# A nanobody against a DUF771 protein

The surface covered by the starting nanobody ran from a helix, across a loop of tyrosines and a proline, into another helix, and reached the target's acidic tail. That target was a DUF771 domain-containing protein from Carnobacteriaceae, possibly just one domain of it. Every structure and outcome here came from computer prediction rather than measurement.

Target sequence: MQTLDIQVQVPEDHVLIKRTELDELKNNDLTGKVWEMKDLSQATRRSADWLKEYILYPYRSDLEAFVKYPRGKGDRWKFGAKQMSRWLEDHLEEVM

Starting nanobody: EVQLVESGGGLVQAGGSLRLSCVASGITLGNGALAWYRQPPGNERDWVATIYRDKTSYADSVKGRFTVSRDNAKNTLYLQMNSLEPEDTATYYCWDARNRIWGQGTLVTVSS

Predicted starting complex, target first:
Amino acid sequence: MQTLDIQVQVPEDHVLIKRTELDELKNNDLTGKVWEMKDLSQATRRSADWLKEYILYPYRSDLEAFVKYPRGKGDRWKFGAKQMSRWLEDHLEEVM
Amino acid sequence: EVQLVESGGGLVQAGGSLRLSCVASGITLGNGALAWYRQPPGNERDWVATIYRDKTSYADSVKGRFTVSRDNAKNTLYLQMNSLEPEDTATYYCWDARNRIWGQGTLVTVSS
């Protein structure tokens, strides 16, 4: 068995991480994911009625960029998961 | 004492206009999220309009007829209601989301 020893420089805009760490980051990435009301309720530990009255409608002018508000019977709530998670982080006092 | 006090309600004929005011005392409204809600007789409270910082949003039923605004120098939130319809009859409440305070409400009755 022959081995070849080589040196490889890591470019400045790159890092070395374990594959398991990369897989964890990908699994936790919310990019492109859509939440429904149950996901928001679970993430905030608040009921749907509480969220509508205290967050979703009072902050609608900010949230409507990434939240689909129901327009009628049978229409469901949809949330951009990454954007909503970021908004919640920036407004944690209001949610708690 | 911290409170929000609505005024400007009353009886108006369909097609008319009213301007509602919500004056805060004991707190400063600032650039926090402020909203108008309304409760029609015998029904649940419905969202009407929101102003947060410099952005506004409206319920579909009032879009184009109602305008929410605030005057921080007067510590006052406004709702300009034009082209009123009988379906707009309700008690109107202001809401300060940051301080979690409701006003006492002002009754608007729109007759045909």
């Amino acid at each position: 068995m022959q081995t070849l020893d080589i040196q490889v420089q890591v470019p400045e805009d790159h890092v070395l991480i374990k594959r398991t760490e990369l897989d964890e980051l990908k699994n936790n990435d919310l990019t492109g994911k859509v939440w429904e009301m149950k996901d928001l309720s679970q993430a905030t530990r608040r009921s749907a009625d509480w969220l509508k009255e205290y967050i979703l409608y009072p902050y609608r002018s900010d949230l409507e960029a990434f939240v689909k508000y129901p327009r009628g019977k049978g229409d469901r709530w949809k949330f951009g998961a990454k954007q909503m998670s970021r908004w919640l982080e920036d407004h944690l006092e209001e949610v708690m | 004492e911290v409170q929000l006090v609505e005024s400007g309600g009353g009886l108006v004929q369909a097609g008319g206009s009213l301007r509602l005011s919500c004056v805060a005392s004991g707190i400063t409204l600032g650039n926090g999220a402020l909203a108008w809600y309304r409760q029609p007789p015998g029904n649940e409270r419905d969202w009407v309009a929101t102003i947060y910082r410099d952005k506004t949003s409206y319920a579909d039923s009032v879009k184009g007829r109602f305008t929410v605004s605030r005057d921080n120098a007067k510590n006052t939130l406004y709702l300009q209601m034009n082209s009123l319809e009988p379906e707009d009859t309700a008690t109107y409440y202001c809401w300060d989301a940051r301080n979690r305070i409701w006003g006492q409400g002002t009754l608007v009755t729109v007759s045909s």

Numbering runs sequentially along each chain, without an antibody scheme, and CDR1 to CDR3 are the nanobody's variable loops. Each round made its replacements in the baseline, the best design up to that point.

## Round 1: Ser57→Asp and Arg100→His

We begin with Ser57→Asp and Arg100→His. The predicted effect was a looser hold on the target. In CDR2, Ser57 had hydrogen-bonded to the target's Glu64, which an aspartate might repel. In CDR3, Arg100 had bonded to the backbone of target Glu94, perhaps beyond a histidine's reach. No reliable pose emerged to test either idea.

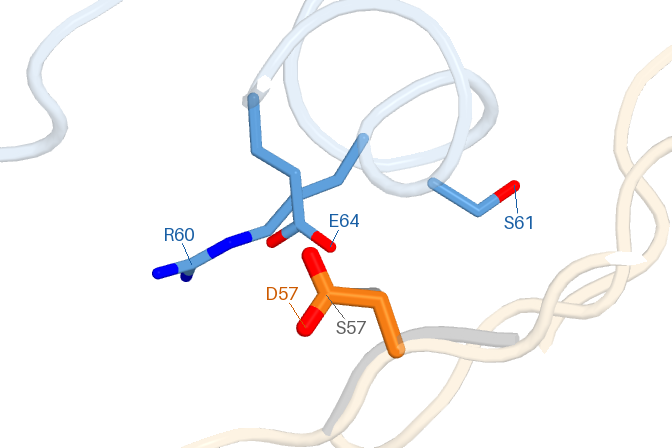
Ser57→Asp laid onto the earlier pose near target Arg60, Ser61 and Glu64, with the old side chain gray, the new orange and the target blue. Here and below, any dashes link polar atoms that lie close in one sampled model; only those that persist from model to model count as bonds in the text.

## Round 2: Thr50→Val and Lys55→Arg

Carrying Thr50→Val and Lys55→Arg, the modelled complex appeared less stable than the baseline. In CDR2, Thr50 had hydrogen-bonded to the backbone of target Tyr57, and Lys55 had formed a salt bridge with target Asp62. Arginine kept the charge while valine lacked the hydroxyl, making valine the likelier suspect, though the pose was too uncertain to tell.

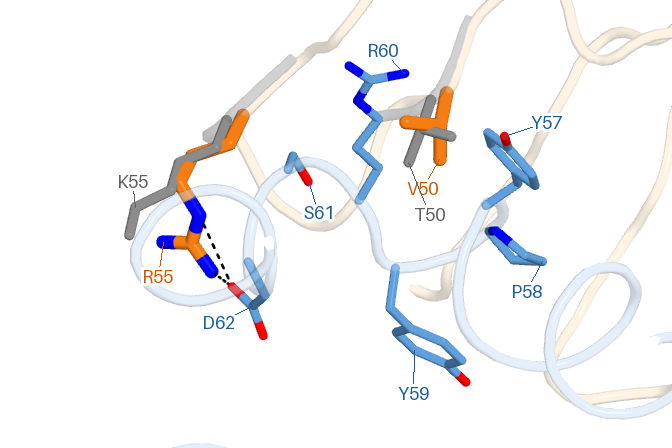
Thr50→Val and Lys55→Arg beside target residues Tyr57 through Asp62.

## Round 3: Tyr52→Arg and Thr56→Leu

Under Tyr52→Arg and Thr56→Leu, both in CDR2, predicted binding was far worse. Tyr52 had rested against the target's Tyr59 and Asp62 and hydrogen-bonded to its His91, while Thr56 only grazed the surface. With no dependable pose, the cause stayed open.

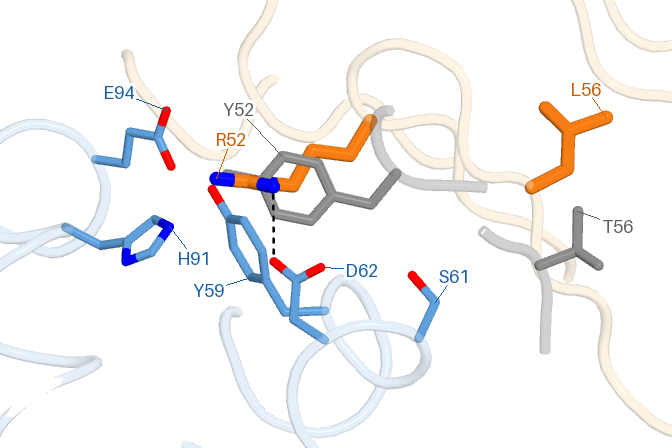
Tyr52→Arg and Thr56→Leu near target Tyr59, Ser61, Asp62, His91 and Glu94.

## Round 4: Ala33→Leu and Thr56→Leu

The binder was altered by Ala33→Leu and Thr56→Leu, and its computed grip loosened. Ala33, in CDR1, had lain against target Tyr59, where leucine may have been too bulky. But the variant could not be placed confidently, and the leucine at 56 could equally have been responsible.

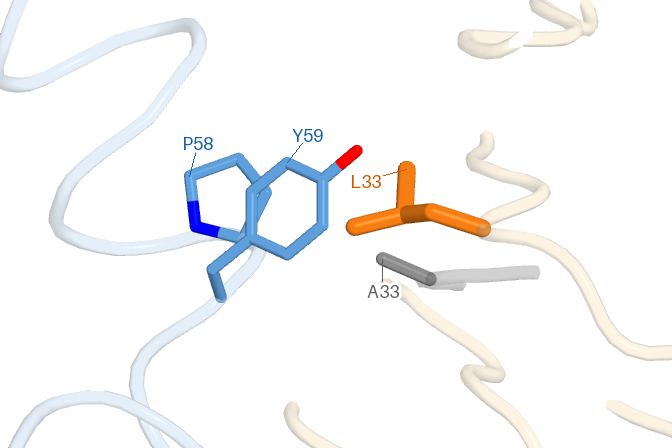
Ala33→Leu beside target Pro58 and Tyr59.

## Round 5: Tyr52→Asp and Ser57→Gly

Were Tyr52→Asp and Ser57→Gly adopted, the target was expected to be held far more weakly. Aspartate put negative charge where the ring had met target Asp62, and glycine removed the hydroxyl that had reached target Glu64. Repulsion was plausible, but no trustworthy pose confirmed it.

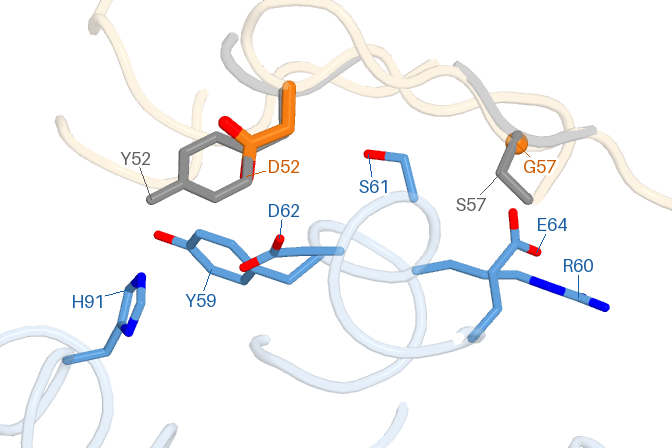
Tyr52→Asp and Ser57→Gly laid onto the earlier pose near target Tyr59, Asp62, Glu64 and His91.

## Round 6: Tyr52→Val and Trp95→Val

Next came Tyr52→Val and Trp95→Val. The predicted effect was a far tighter hold, and this became the baseline. Val52 kept only the contact with target Tyr59. In CDR3, Trp95 had leaned on target Tyr54 and Pro58, whereas valine merely brushed Tyr54.

Elsewhere, the binder's Tyr37 settled against target Glu53, its Arg100 against Trp50, and its Arg98 formed a salt bridge with Glu93. Hydrogen bonds from binder Trp47, Thr50 and Lys55 disappeared. Shedding bulky rings may have let the surfaces seat differently, though neither replacement could claim the gain alone.

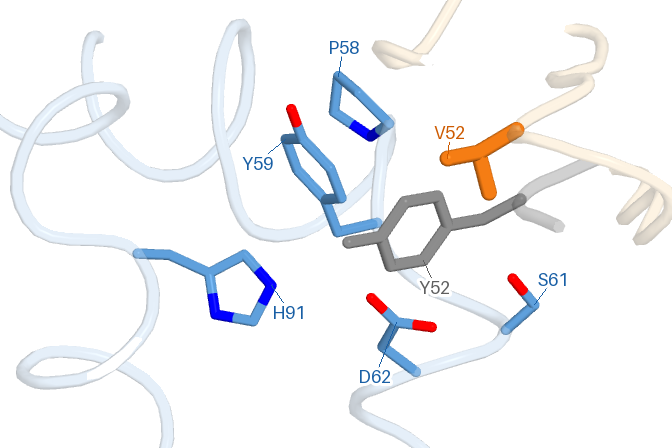
Tyr52→Val near target Pro58, Tyr59, Ser61, Asp62 and His91.

## Round 7: Val95→Thr and Ala97→Gln

Carrying Val95→Thr and Ala97→Gln in CDR3, the predicted complex appeared much less stable than the new baseline. Val95 had skimmed target Tyr54, and Ala97 had sat against target Pro58. Polar groups may have suited those rings poorly, and glutamine needed more room, but the pose was unresolved.

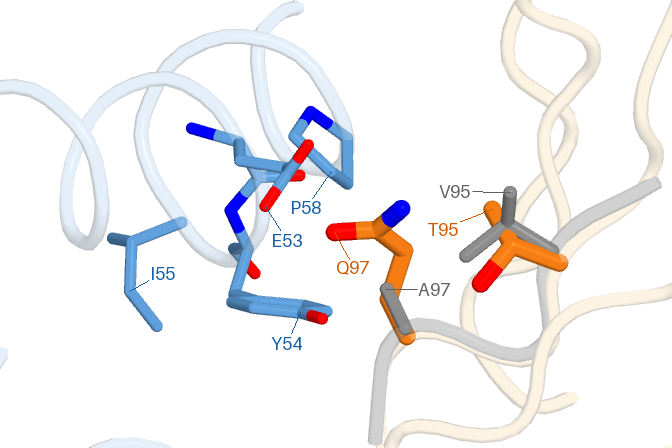
Ala97→Gln and Val95→Thr laid onto the earlier pose near target Glu53, Tyr54, Ile55 and Pro58.

## Round 8: Ser57→Ala and Arg100→Pro

Under Ser57→Ala and Arg100→Pro, computed binding was much worse. The binder's Ser57 now made only glancing contact. Its Arg100, despite the like charge of nearby target Arg46, had lain along Trp50 and Tyr54 and bonded to the Glu94 backbone. Proline lacked that reach and might have bent CDR3, although no convincing pose was found.

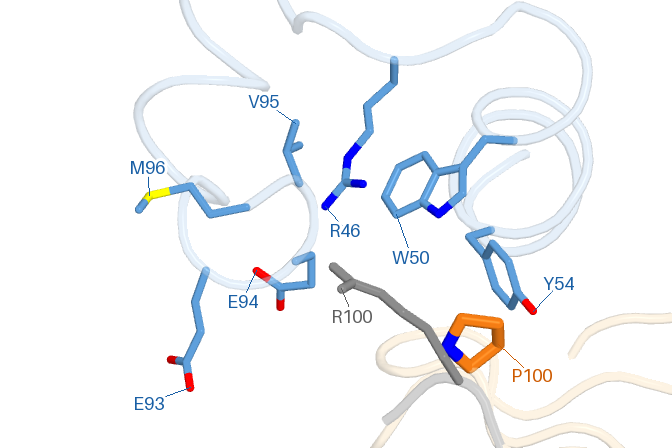
Arg100→Pro laid onto the earlier pose near target Arg46, Trp50, Tyr54 and Glu94.

## Round 9: Ala33→Asp and Tyr58→Phe

The binder was altered by Ala33→Asp and Tyr58→Phe, and its predicted grip loosened sharply. Ala33 had nestled against target Pro58 and Tyr59. Aspartate gained a hydrogen bond to Tyr59 but left Pro58 and sat near target Glu94, so repulsion probably contributed. In CDR2, phenylalanine lost the tyrosine's faint contact with target Arg60.

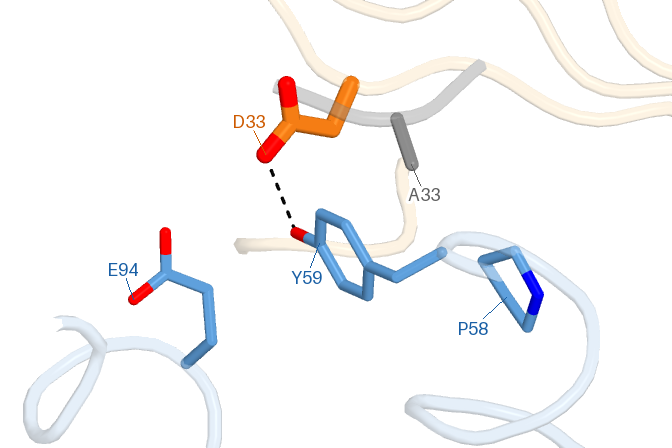
Ala33→Asp beside target Pro58, Tyr59 and Glu94.

## Round 10: Val95→Ile and Arg100→Ile

Were Val95→Ile and Arg100→Ile adopted, the target was expected to be held about as tightly, so the baseline stayed. The pose changed, however. Ile95 made no lasting contact, and Ile100 met target Pro70 and Gly72 instead of Trp50 and Tyr54. The tie therefore said little about isoleucine at the original site.

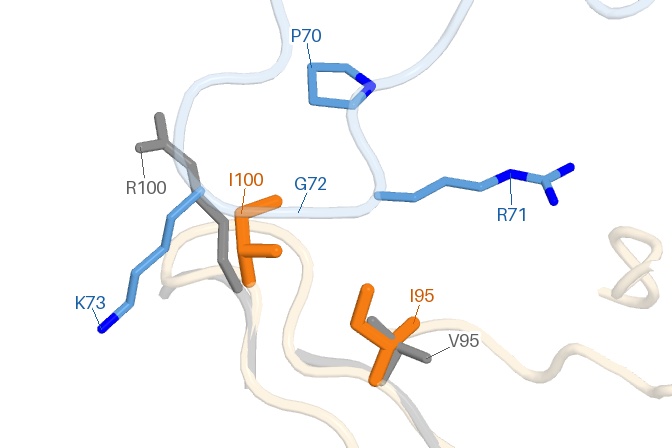
Arg100→Ile and Val95→Ile, with the old binder laid onto the new pose near target Pro70, Arg71, Gly72 and Lys73.

## Round 11: Ala33→Leu and Thr56→Leu

Ala33→Leu and Thr56→Leu returned, now on the baseline from round 6. The predicted effect was a far looser hold. Leu33 touched target Pro58 and Tyr59 as alanine had, and binder position 56 stayed clear of the target. Yet the salt bridge from binder Arg98 to target Glu93 vanished. Extra bulk may have nudged the binder, but the local contacts did not explain the drop.

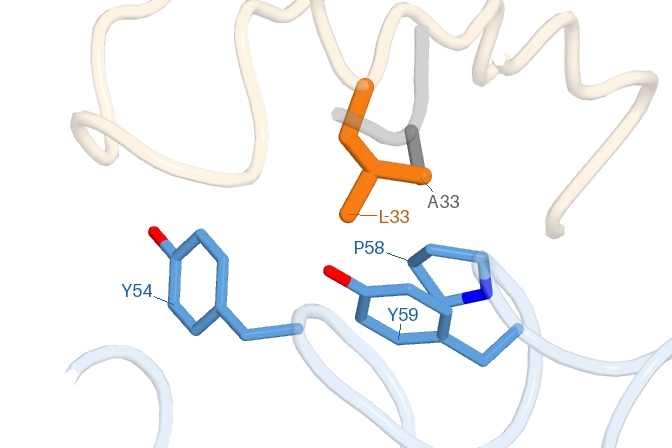
Ala33→Leu beside target Tyr54, Pro58 and Tyr59.

## Round 12: Gly32→Asp and Arg100→Ser

Carrying Gly32→Asp and Arg100→Ser, the modelled complex appeared far less stable than the baseline. Gly32, in CDR1, had made no consistent contact. Serine was probably too short to cover target Trp50 and Tyr54 as arginine had, but without a credible pose the aspartate remained suspect too.

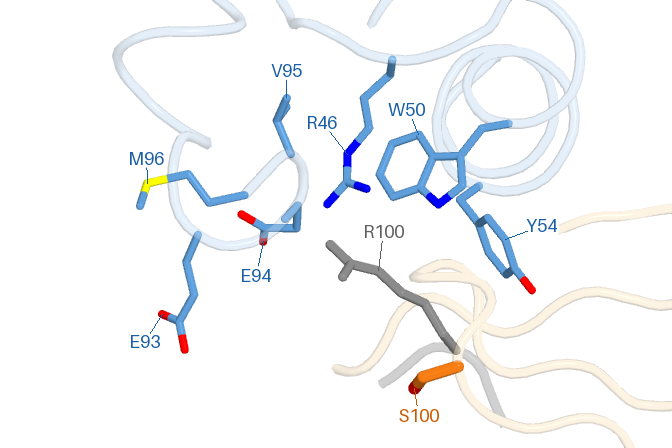
Arg100→Ser laid onto the earlier pose near target Arg46, Trp50, Tyr54 and Glu94.

## Round 13: Gly32→Leu and Ser57→Gly

Under Gly32→Leu and Ser57→Gly, predicted binding was essentially unaffected, and the baseline stood. Neither new residue engaged the target steadily, while binder Thr50 regained its hydrogen bond to the backbone of target Tyr57. The serine's light contacts seemed dispensable in this background.

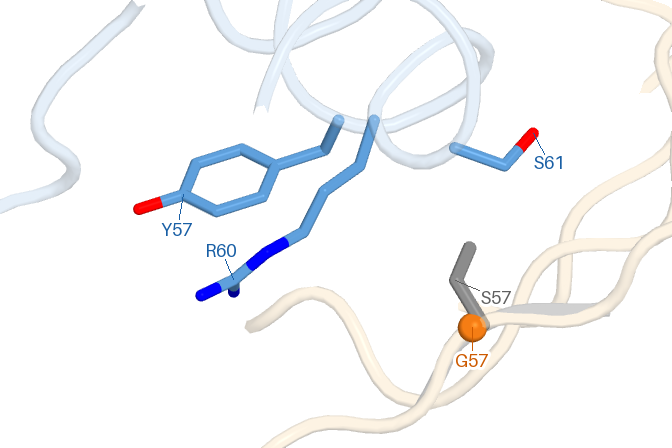
Ser57→Gly near target Tyr57, Arg60 and Ser61.

## Round 14: Val52→Arg and Tyr58→Gly

The binder was altered by Val52→Arg and Tyr58→Gly. Its predicted grip tightened, and this became the baseline. Arg52 kept valine's contact with target Tyr59 and added a salt bridge to Asp62, while Gly58 gave up only a slight touch on target Arg60. Binder Thr50 recovered its bond to the target backbone, and Ala97 reached target Tyr54.

The charge pairing was an attractive explanation, but glycine may also have helped CDR2 settle. Remember that Arg52 had fared poorly in round 3, alongside binder Leu56 and Trp95, so context apparently mattered.

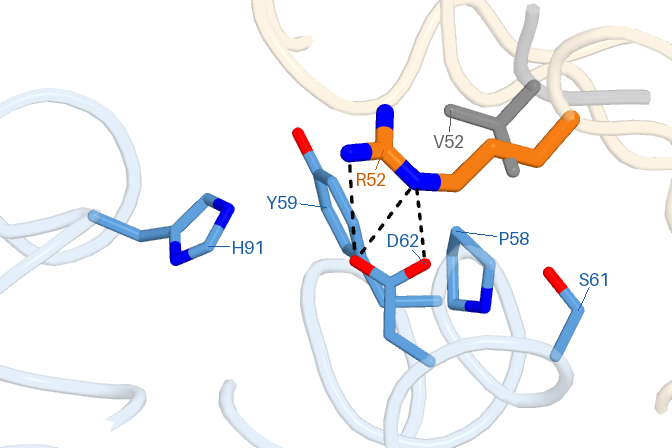
Val52→Arg near target Pro58, Tyr59, Ser61, Asp62 and His91.

## Round 15: Arg52→Ser and Ala97→Glu

Were Arg52→Ser and Ala97→Glu adopted, the target was expected to be held much more weakly. The pose shifted. Ser52, with no salt bridge to offer, met the target's Glu53 backbone and Pro58, and Glu97 left target Tyr54 and Pro58 for Tyr57. Losing the charge pair, or forcing an acid against those rings, could each have displaced the binder.

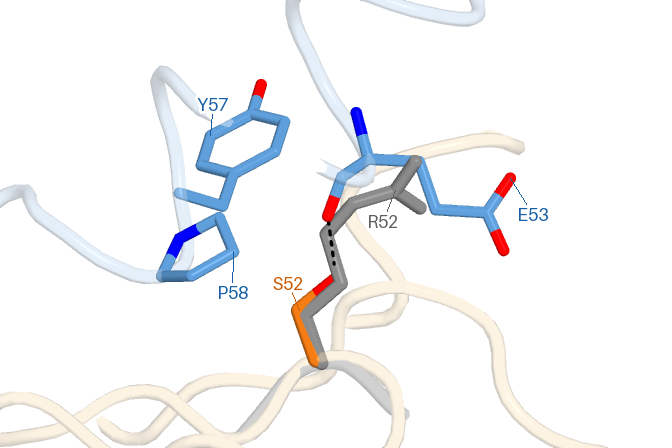
Arg52→Ser, with the old binder laid onto the new pose near target Glu53, Tyr57 and Pro58.

## Round 16: Val95→Phe and Arg100→Trp

Then came Val95→Phe and Arg100→Trp. The predicted effect was a far looser hold. Both positions left target Tyr54 as the binder took a different pose, with Phe95 on target Leu92 and Met96, and Trp100 on Ala43, Ser85, Leu88 and Met96. The rings may have been too large for the previous arrangement, and their new contacts apparently did not compensate.

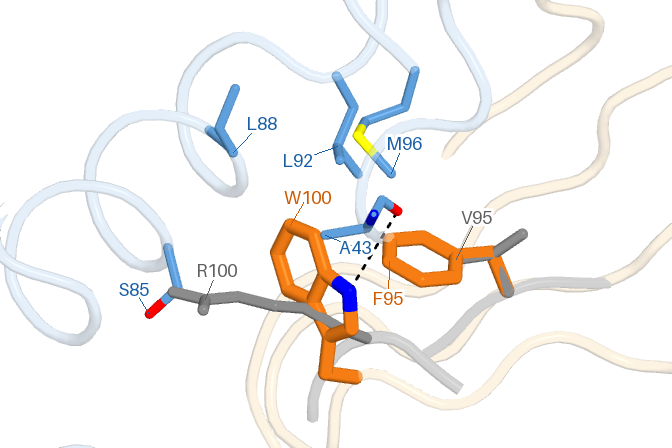
Arg100→Trp and Val95→Phe, with the old binder laid onto the new pose near target Ala43, Ser85, Leu88, Leu92 and Met96.

## What this target wanted

The best design came from round 14, carrying Tyr52→Arg, Tyr58→Gly and Trp95→Val relative to the start. Its predicted binding was far better than the original's, with moderate confidence in the interface.

Final nanobody: EVQLVESGGGLVQAGGSLRLSCVASGITLGNGALAWYRQPPGNERDWVATIRRDKTSGADSVKGRFTVSRDNAKNTLYLQMNSLEPEDTATYYCVDARNRIWGQGTLVTVSS

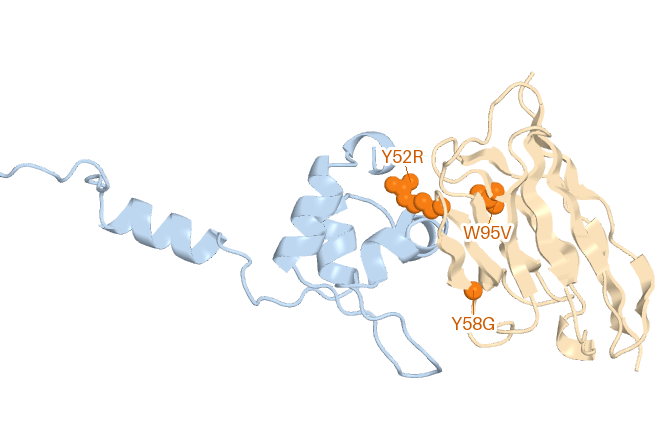
The whole final complex, target pale blue and binder pale orange, with side chains that differ from the start as orange spheres.

The predictions favored small, nonpolar binder residues facing the target's Tyr54, Pro58 and Tyr59: alanine at 33 and 97, and valine at 95. Around these they favored arginines, with binder Arg52 paired to target Asp62, Arg98 to Glu93 and Glu94, and Arg45 to Glu53, while Arg100 lay along Trp50 and Tyr54. The binder's Thr50 hydrogen-bonded to the target backbone, and its framework aromatics Tyr37, Trp47 and Trp102 covered target Glu53, Tyr54, Tyr57 and Arg60.

The predictions disfavored every variant that added an acid, along with those putting larger residues at binder 33 or 97, leucine at 56, or aromatics at both 95 and 100. Because replacements always came in pairs, these preferences remained inferences about individual positions.